# A minibinder against a DUF7480 protein from Kosakonia

A proline flanked by an isoleucine and a pair of serines marks this site on the target, a DUF7480 domain-containing protein from Kosakonia. It sits in a loop that offers greasy side chains and hydrogen-bonding groups side by side. All structures and binding effects described here were predicted by a model, and none is an experimental result.

The target sequence, possibly one domain of the protein, was: MKKMVLVGLSVLSLAACHQNPQPPQLRAKAVANADNVCVLVQPEGDEKVAIVKIAEVGDPQNALEKYDINDTAASSDTCMPTYGYKFEKGHSYNFTVYLDSDEKREKAIIPSSRIFSVGFAVRDNNGNTEIFSDN

The starting minibinder, 81 residues long, was: HLPPWQQRELRRQIQRQLRQRQQRLRRRAEQLRQQVRQLWKQRPKLSPEEQRKVKRQGFKLEEQIIQIQQQLKQIEQLLQW

Predicted complex (target, then binder):
């Protein structure tokens, strides 16, 4: 009876942390911009947009992943590019943005990237687009 | 239920397990950082297409490092228990 009751069930919940949970992510913000969705992040230093991932909740085939992004500056007041992805009223989405710093990479600061995400629902409010964010 | 000396021994055993996990995670993160460092060292010598592929590979490895950093933070909070 000695070692089996080491509160191993509680420590086994820590072992579940060995599974591959989603990476820790910073908070992006999703807002309506006219009839479009605008996702905002908070860049630091020389960060540029490196990856954009968009997926519909409950429909994983309705997804976009854009990896080969070049020369897309990031600012806190500019909407993230959506590359033609269509957001539909009554649907929910996850939006993920990787920002990357050339300066950090050149200085061998690892990680050189940061990851922002937001989940949101798009709703129709009397003909206007309304965004409900879980952030 | 448990006498105080058994409670202390149980707590010590849990803390030892958490510290061992912490050490394994730190070693894994350092292995990943070394891989990323080599990718970043090699990238400028490659063609533009190869540079993009190496950059994507580096971001996938950095994603794992970020996940490990979060797990280490969670263990640190538990060790303050």
């Amino acid at each position: 009876m000695k070692k089996m009751v080491l509160v191993g069930l509680s420590v086994l919940s820590l072992a579940a942390c060995h599974q591959n949970p989603q990476p820790p992510q910073l908070r992006a913000k999703a807002v309506a911009n006219a009839d479009n969705v605008c996702v905002l992040v908070q860049p630091e230093g020389d960060e540029k947009v490196a990856i954009v991932k968009i997926a519909e909740v409950g429909d994983p085939q309705n997804a976009l992943e854009k990896y080969d992004i070049n020369d897309t500056a990031a600012s806190s007041d500019t909407c993230m590019p959506t590359y033609g992805y269509k957001f539909e009223k009554g649907h929910s989405y996850n939006f993920t943005v990787y920002l990357d710093s050339d300066e950090k990479r050149e200085k061998a600061i690892i990680p050189s990237s940061r990851i922002f995400s937001v989940g949101f629902a798009v709703r129709d409010n009397n003909g206007n687009t309304e965004i409900f964010s879980d952030n | 239920h448990l006498p105080p000396w058994q409670q202390r021994e149980l707590r010590r055993q849990i803390q030892r397990q958490l510290r061992q996990r912490q050490q394994r995670l730190r070693r894994r993160a350092e292995q990943l950082r070394q891989q990323v460092r080599q990718l970043w060292k090699q990238r400028p010598k490659l063609s533009p297409e190869e540079q993009r592929k190496v950059k994507r590979q580096g971001f996938k490895l950095e994603e794992q490092i970020i996940q490990i950093q979060q797990q280490l933070k969670q263990i640190e909070q538990l060790l303050q228990w």

The binder's first helix lay against the target's Ile110, while its second ran past Asp68, Asp100, Pro111 and Pro24. Every mutation was made in the binder, each time on the best design so far.

## The Pro111 loop and its surroundings

Trial 1 combined Arg21Pro with Leu78Tyr, and computed binding stayed about level. The binder's Arg21, in the first helix, had hydrogen-bonded to the target's His18. Proline made no lasting contact, nor did either residue at position 78, so that bond appeared dispensable. The starting design was retained.

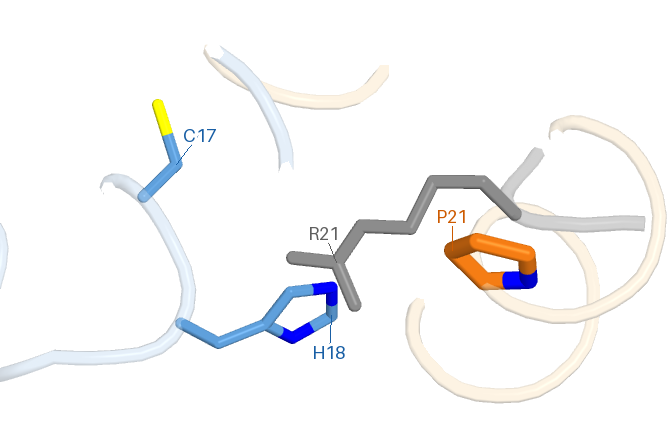
Arg21Pro beside the target's Cys17 and His18, with the old side chain in gray, the new one in orange and target residues in blue. Throughout, dashed lines are the polar contacts of just the one model drawn; only those that persist from model to model count as bonds in the text.

With Gln17Tyr and Ile66Ser in trial 2, predicted affinity fell. Position 17 had no stable contact before or after. Ile66, in the second helix, had rested on the target's Pro24, Pro111 and Ile115, whereas serine reached only Pro24, and the binder shifted. A small polar side chain probably covered this hydrophobic patch poorly, though it was not tested alone.

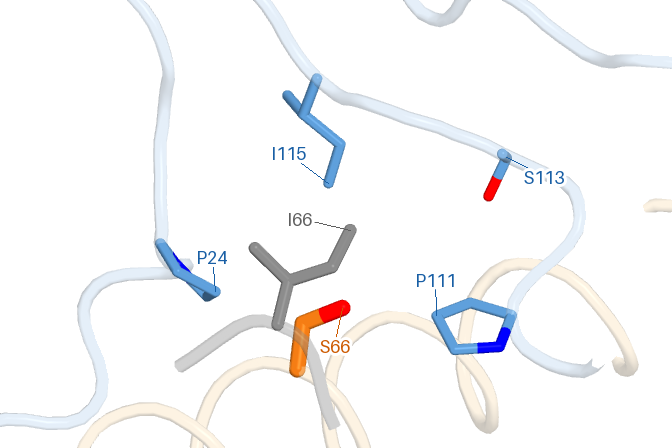
Ile66Ser with the target's Pro24, Pro111, Ser113 and Ile115.

Trial 3 introduced Arg21Phe and Glu62Val, and computed binding went down sharply. The model could not place the variant reliably, so its contacts were unknown. The binder's Glu62, in the second helix, had hydrogen-bonded to both backbone and side chains of the target's Ser112 and Ser113. Valine's side chain cannot form such bonds, making it the likelier cause.

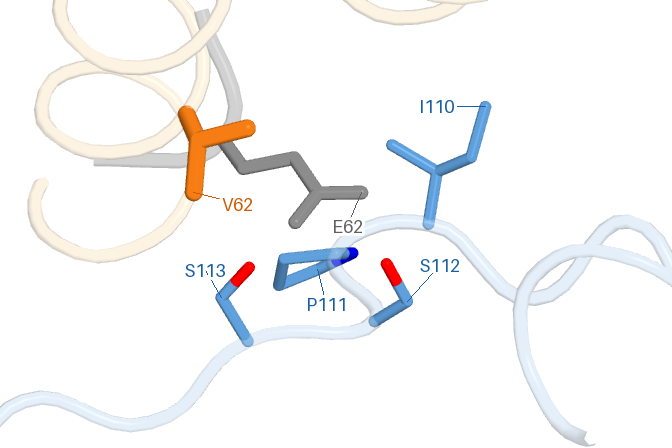
Glu62Val by the target's Ile110, Pro111, Ser112 and Ser113.

The variant in trial 4, carrying Arg21His, Arg37Gln, Arg56Val and Glu62Tyr, was predicted to bind far worse. No dependable arrangement emerged. Besides altering positions 21 and 62, it replaced Arg37, which had leaned on the target's Ile110, and Arg56, which had touched the target's Tyr67 and formed a salt bridge with Asp68. Any of these changes could have contributed.

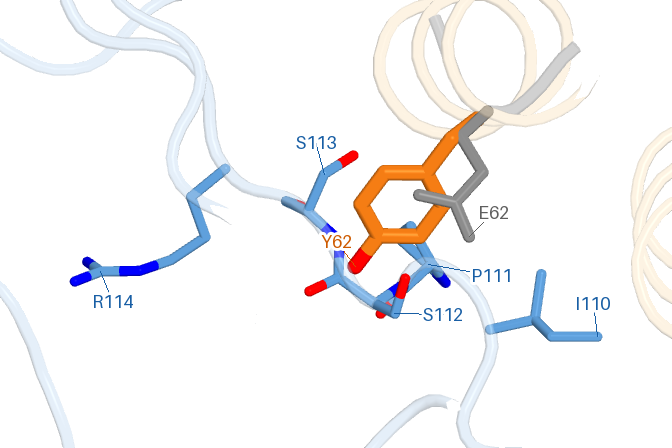
Glu62Tyr, superimposed on the earlier pose, with target residues Ile110 through Arg114.

Glu62Asp, alone in trial 5, left predicted affinity about the same. The binder moved, and the shorter acid gave up contact with the target's Ser112 side chain but still bonded to both serine backbones and the Ser113 side chain. Either carboxylate seemed to suit this pocket, despite the like charge of the target's Asp100 nearby. The mutation was not adopted here.

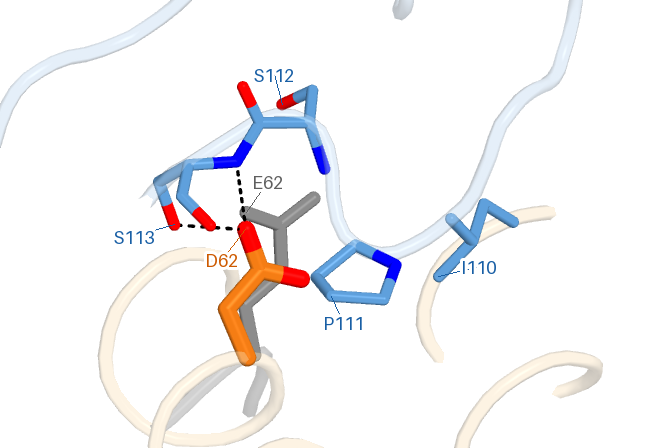
Glu62Asp near the target's Pro111, Ser112 and Ser113.

Trial 6 paired Val36Lys with Ile65Asp, and predicted affinity dropped steeply. The binder's Val36 had packed against the target's Ile110, while Ile65, on the other helix, had grazed Ile110 and Pro111. The variant's placement was too uncertain to interpret. Charges beside this nonpolar surface would plausibly be costly to bury, and might also disturb the packing between the binder's helices.

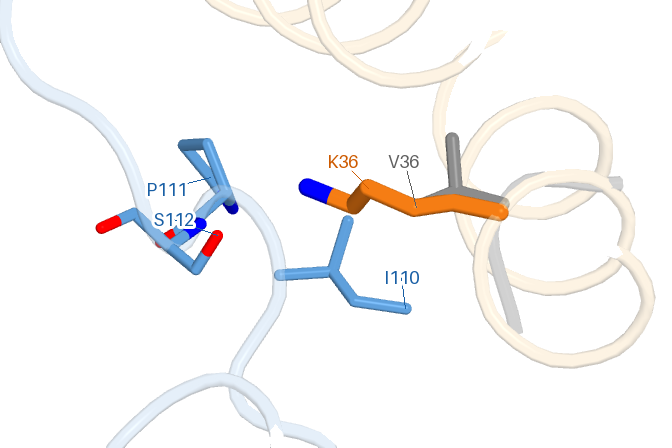
Val36Lys, overlaid on the earlier pose, beside the target's Ile110, Pro111 and Ser112.

When trial 7 tested Glu62Tyr by itself, computed binding went down. Tyrosine packed against the target's Pro23, Pro111 and Ser113 and bonded to Ser112, but lacked glutamate's hydrogen bonds to Ser113. The binder shifted, gaining some contacts elsewhere while its Glu63 lost a hydrogen bond to the target's Tyr98. Since aspartate had kept the Ser113 bonds, these looked more valuable than added bulk.

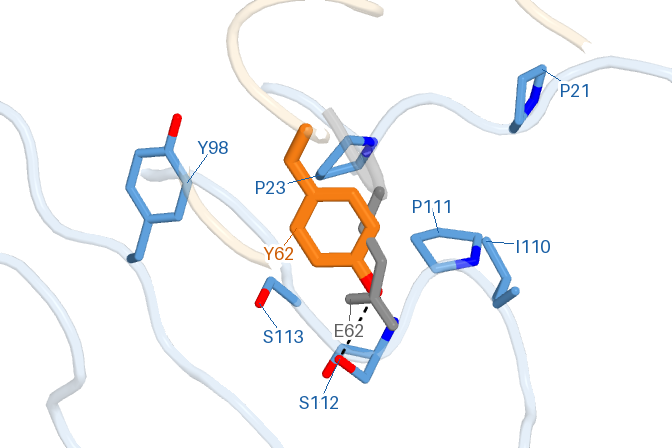
Glu62Tyr among the target's Pro23, Tyr98, Pro111, Ser112 and Ser113.

## Arg105 and the proline patch

In trial 8, Gly58Met raised predicted affinity. Glycine, in the second helix, had made no persistent contact, whereas methionine lay against the target's Arg105. The binder's Glu62 gained a salt bridge to that arginine while losing its bond to the Ser112 side chain, and the binder's Arg43 no longer sat near Arg105's like charge. Methionine probably filled a gap, and it also favors a helix more than glycine does. This became the best design so far.

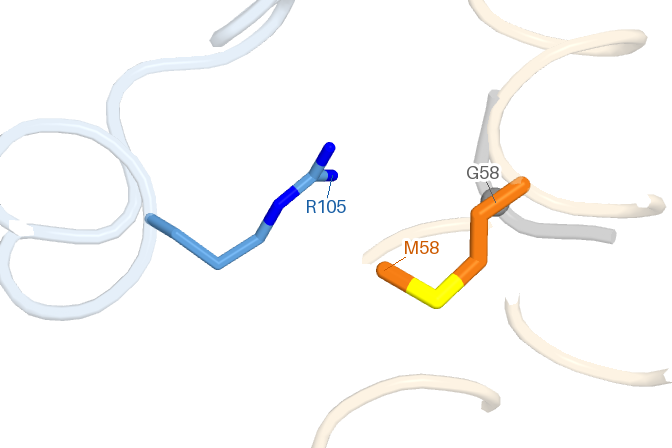
Gly58Met and the target's Arg105.

Trial 9 brought together Leu10Phe, Glu62Asp, Ile66Met and Gln70Tyr, and computed binding went up. Phe10 packed on the target's Val7 and Gly8, where leucine had only brushed Val7. Asp62 preserved glutamate's contacts. Met66 kept isoleucine's hydrophobic partners and added the target's Pro23, while Tyr70 touched Pro24 more lightly than glutamine had.

Elsewhere, the binder's Lys55 gained a salt bridge to the target's Asp100 and its Trp40 a hydrogen bond to Glu106, although Met58 slipped off Arg105. Broader hydrophobic coverage may have helped, but no single mutation could be credited. All four were carried forward.

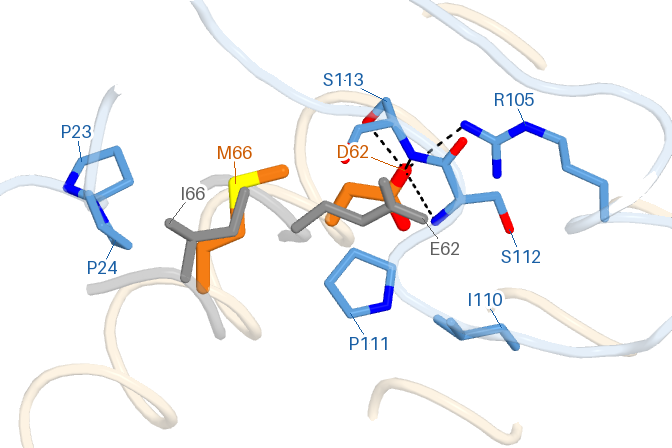
Glu62Asp and Ile66Met with the target's Pro23, Pro24, Arg105, Pro111, Ser112 and Ser113.

## The Asp100 strand and the binder's first helix

After Arg43Tyr, Arg52Tyr, Phe59Tyr and Gln71Val in trial 10, the design was predicted to bind much worse. The binder's Phe59 had covered the target's Ala50, Ile51, Asp100 and Ser113. Tyrosine traded Ser113 for Tyr67 and hydrogen-bonded to Asp100. Position 52 moved from the target's Asp68 to Tyr67, position 71 moved from Gln19 to Pro21, and position 43 lost a faint contact with Glu106.

The salt bridges from the binder's Lys55 to Asp100 and from its Arg56 to Asp68 both disappeared. Their loss may have outweighed the new hydrogen bond, and the variant was set aside.

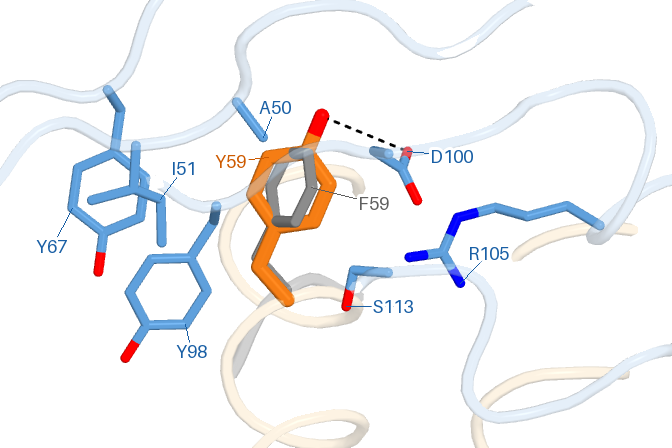
Phe59Tyr with the target's Ala50, Ile51, Tyr67, Asp100 and Ser113.

Arg21Glu made little difference to computed binding in trial 11. Arginine by then only skimmed the target's His18 and Gln19, and glutamate only skimmed Ala15. Tolerance of a reversed charge, like that of proline earlier, suggested that this position contributed little. Arginine stayed.

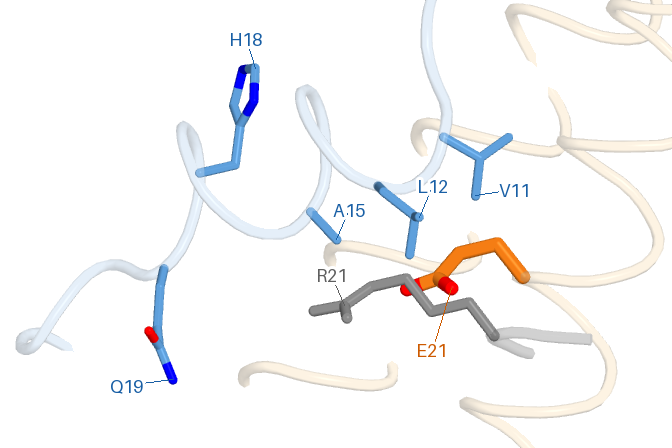
Arg21Glu near the target's Ala15, His18 and Gln19.

Trial 12 made the mutations Arg21Gln, Lys55Gly, Asp62Pro and Met66Asp, and predicted affinity plunged. The model found no trustworthy pose. The changes removed the lysine that paired with the target's Asp100 and the acid that bound its serines, and put a charge where methionine had covered the hydrophobic patch. Glycine and proline could also have destabilized the second helix, so the causes could not be separated.

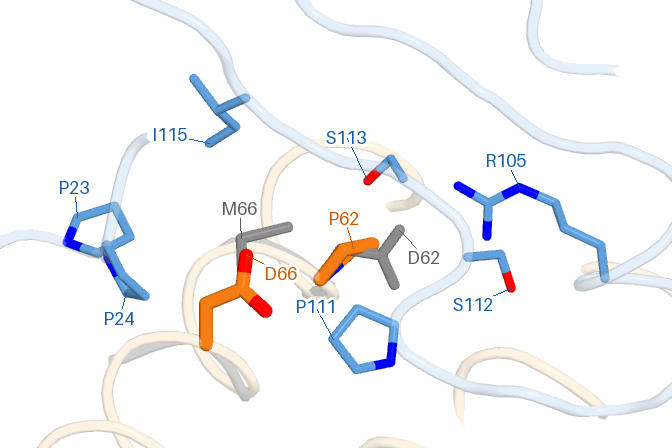
Met66Asp and Asp62Pro, laid over the earlier pose, with the target's Pro23, Pro24, Pro111, Ser112, Ser113 and Ile115.

With Arg33Met in trial 13, the design was predicted to bind about as well as before. Arginine, in the first helix, had packed on the target's Ile110 and hydrogen-bonded to its backbone. Methionine kept only the packing, and the binder's Ile65 lost contact with Pro111. A long side chain appeared sufficient here, charged or not, but the mutation was not kept.

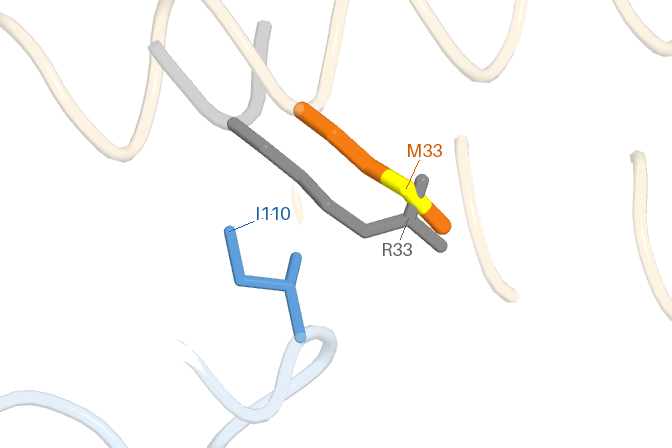
Arg33Met against the target's Ile110.

## The acidic patch and the rim

Lys55Arg and Phe59Leu came together in trial 14, and computed binding rose. Lysine had paired with the target's Asp100 alone, while arginine bridged both Asp100 and Asp102, though it also approached the positive Arg105. Leucine still touched the target's Ile51 and Asp100 but no longer Ala50 or Ser113. The binder's Trp40 gained contact with Asp102, and its Met66 lost Pro24.

Arginine's broad charged group can span neighboring acids, and the smaller leucine may have given it room, although neither mutation was tested separately. The pair entered the best design so far.

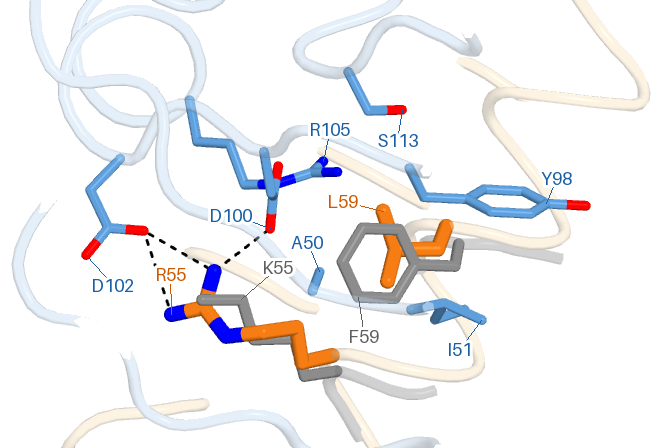
Phe59Leu and Lys55Arg with the target's Ala50, Ile51, Asp100, Asp102 and Arg105.

Trial 15 tested Gln67Arg, and predicted affinity held roughly steady. The arginine, in the second helix, kept glutamine's contact with the target's Pro23 and added Pro21, but the binder's Tyr70 lost its packing on Gln22 and Pro23. The gain and loss may have cancelled, and glutamine remained.

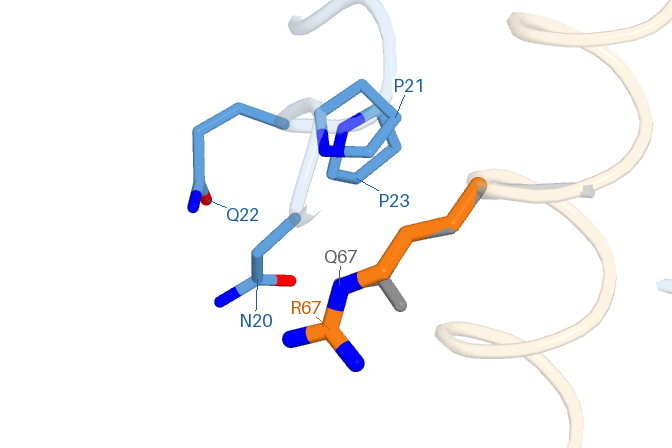
Gln67Arg alongside target residues Asn20 through Pro23.

For Gln69Glu with Lys73Glu in trial 16, computed binding was essentially unchanged. Position 69 just grazed the target's Ile110 and Pro111 in either form, and position 73 had no regular partner. Added negative charge seemed tolerable this far out on the rim. Neither mutation was retained.

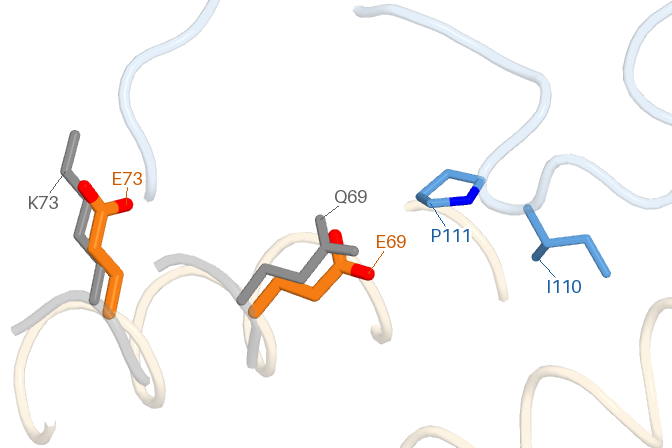
Gln69Glu and Lys73Glu with the target's Ile110 and Pro111.

Trial 17 joined Ile14Leu to Arg55Tyr, and predicted affinity fell. Position 14 exchanged the target's Leu12 for Val11. Tyr55 packed on the target's Ala50 and Asp100 and hydrogen-bonded to the latter, but both of arginine's salt bridges were gone, as were the contacts of the binder's Trp40 with Asp102 and Glu106. A neutral ring was probably a poor substitute for a positive charge here, though Ile14Leu may have shared responsibility.

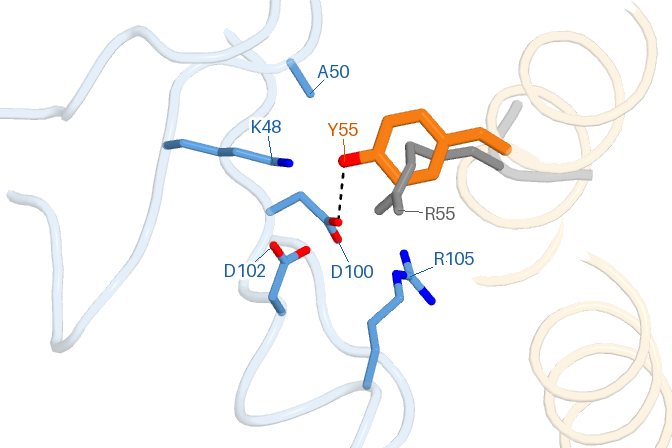
Arg55Tyr with the target's Ala50, Asp100, Asp102 and Arg105.

## The interface as a whole

The best design overall came from trial 14 and was predicted to bind far better than the starting one, with a confidently modelled interface. It carried Leu10Phe, Lys55Arg, Gly58Met, Phe59Leu, Glu62Asp, Ile66Met and Gln70Tyr, and its Met58 again lay against the target's Arg105.

Its sequence was: HLPPWQQREFRRQIQRQLRQRQQRLRRRAEQLRQQVRQLWKQRPKLSPEEQRKVRRQMLKLDEQIMQIQYQLKQIEQLLQW

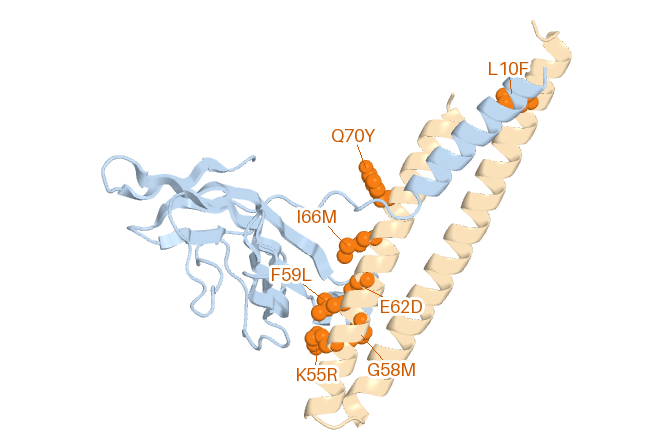
The final complex, with the target in pale blue, the binder in pale orange and side chains that differ from the start as orange spheres.

The predictions favored a second helix that matched polar and greasy patches in turn. Binder position 62 called for aspartate or glutamate, facing the target's Ser112, Ser113 and Arg105. Position 58 did better with methionine than glycine, the only gain traced to a single mutation. Evidence from combined mutations pointed to a positive residue at 55 for the target's Asp100 and Asp102, a nonpolar one at 59 over Ile51, and methionine or isoleucine at 66 over Pro111 and Ile115. The binder's Arg56 paired with the target's Asp68, while its Val36 and long side chains at 33 and 37 covered Ile110.

The predictions argued against replacing the acid at 62 with a neutral residue and, less directly, against giving up the salt bridges at 55 and 56, placing a small polar or acidic residue at 66, or adding charges at 36 and 65. Positions 21, 33, 67, 69, 73 and 78 accepted some substitutions with little computed effect.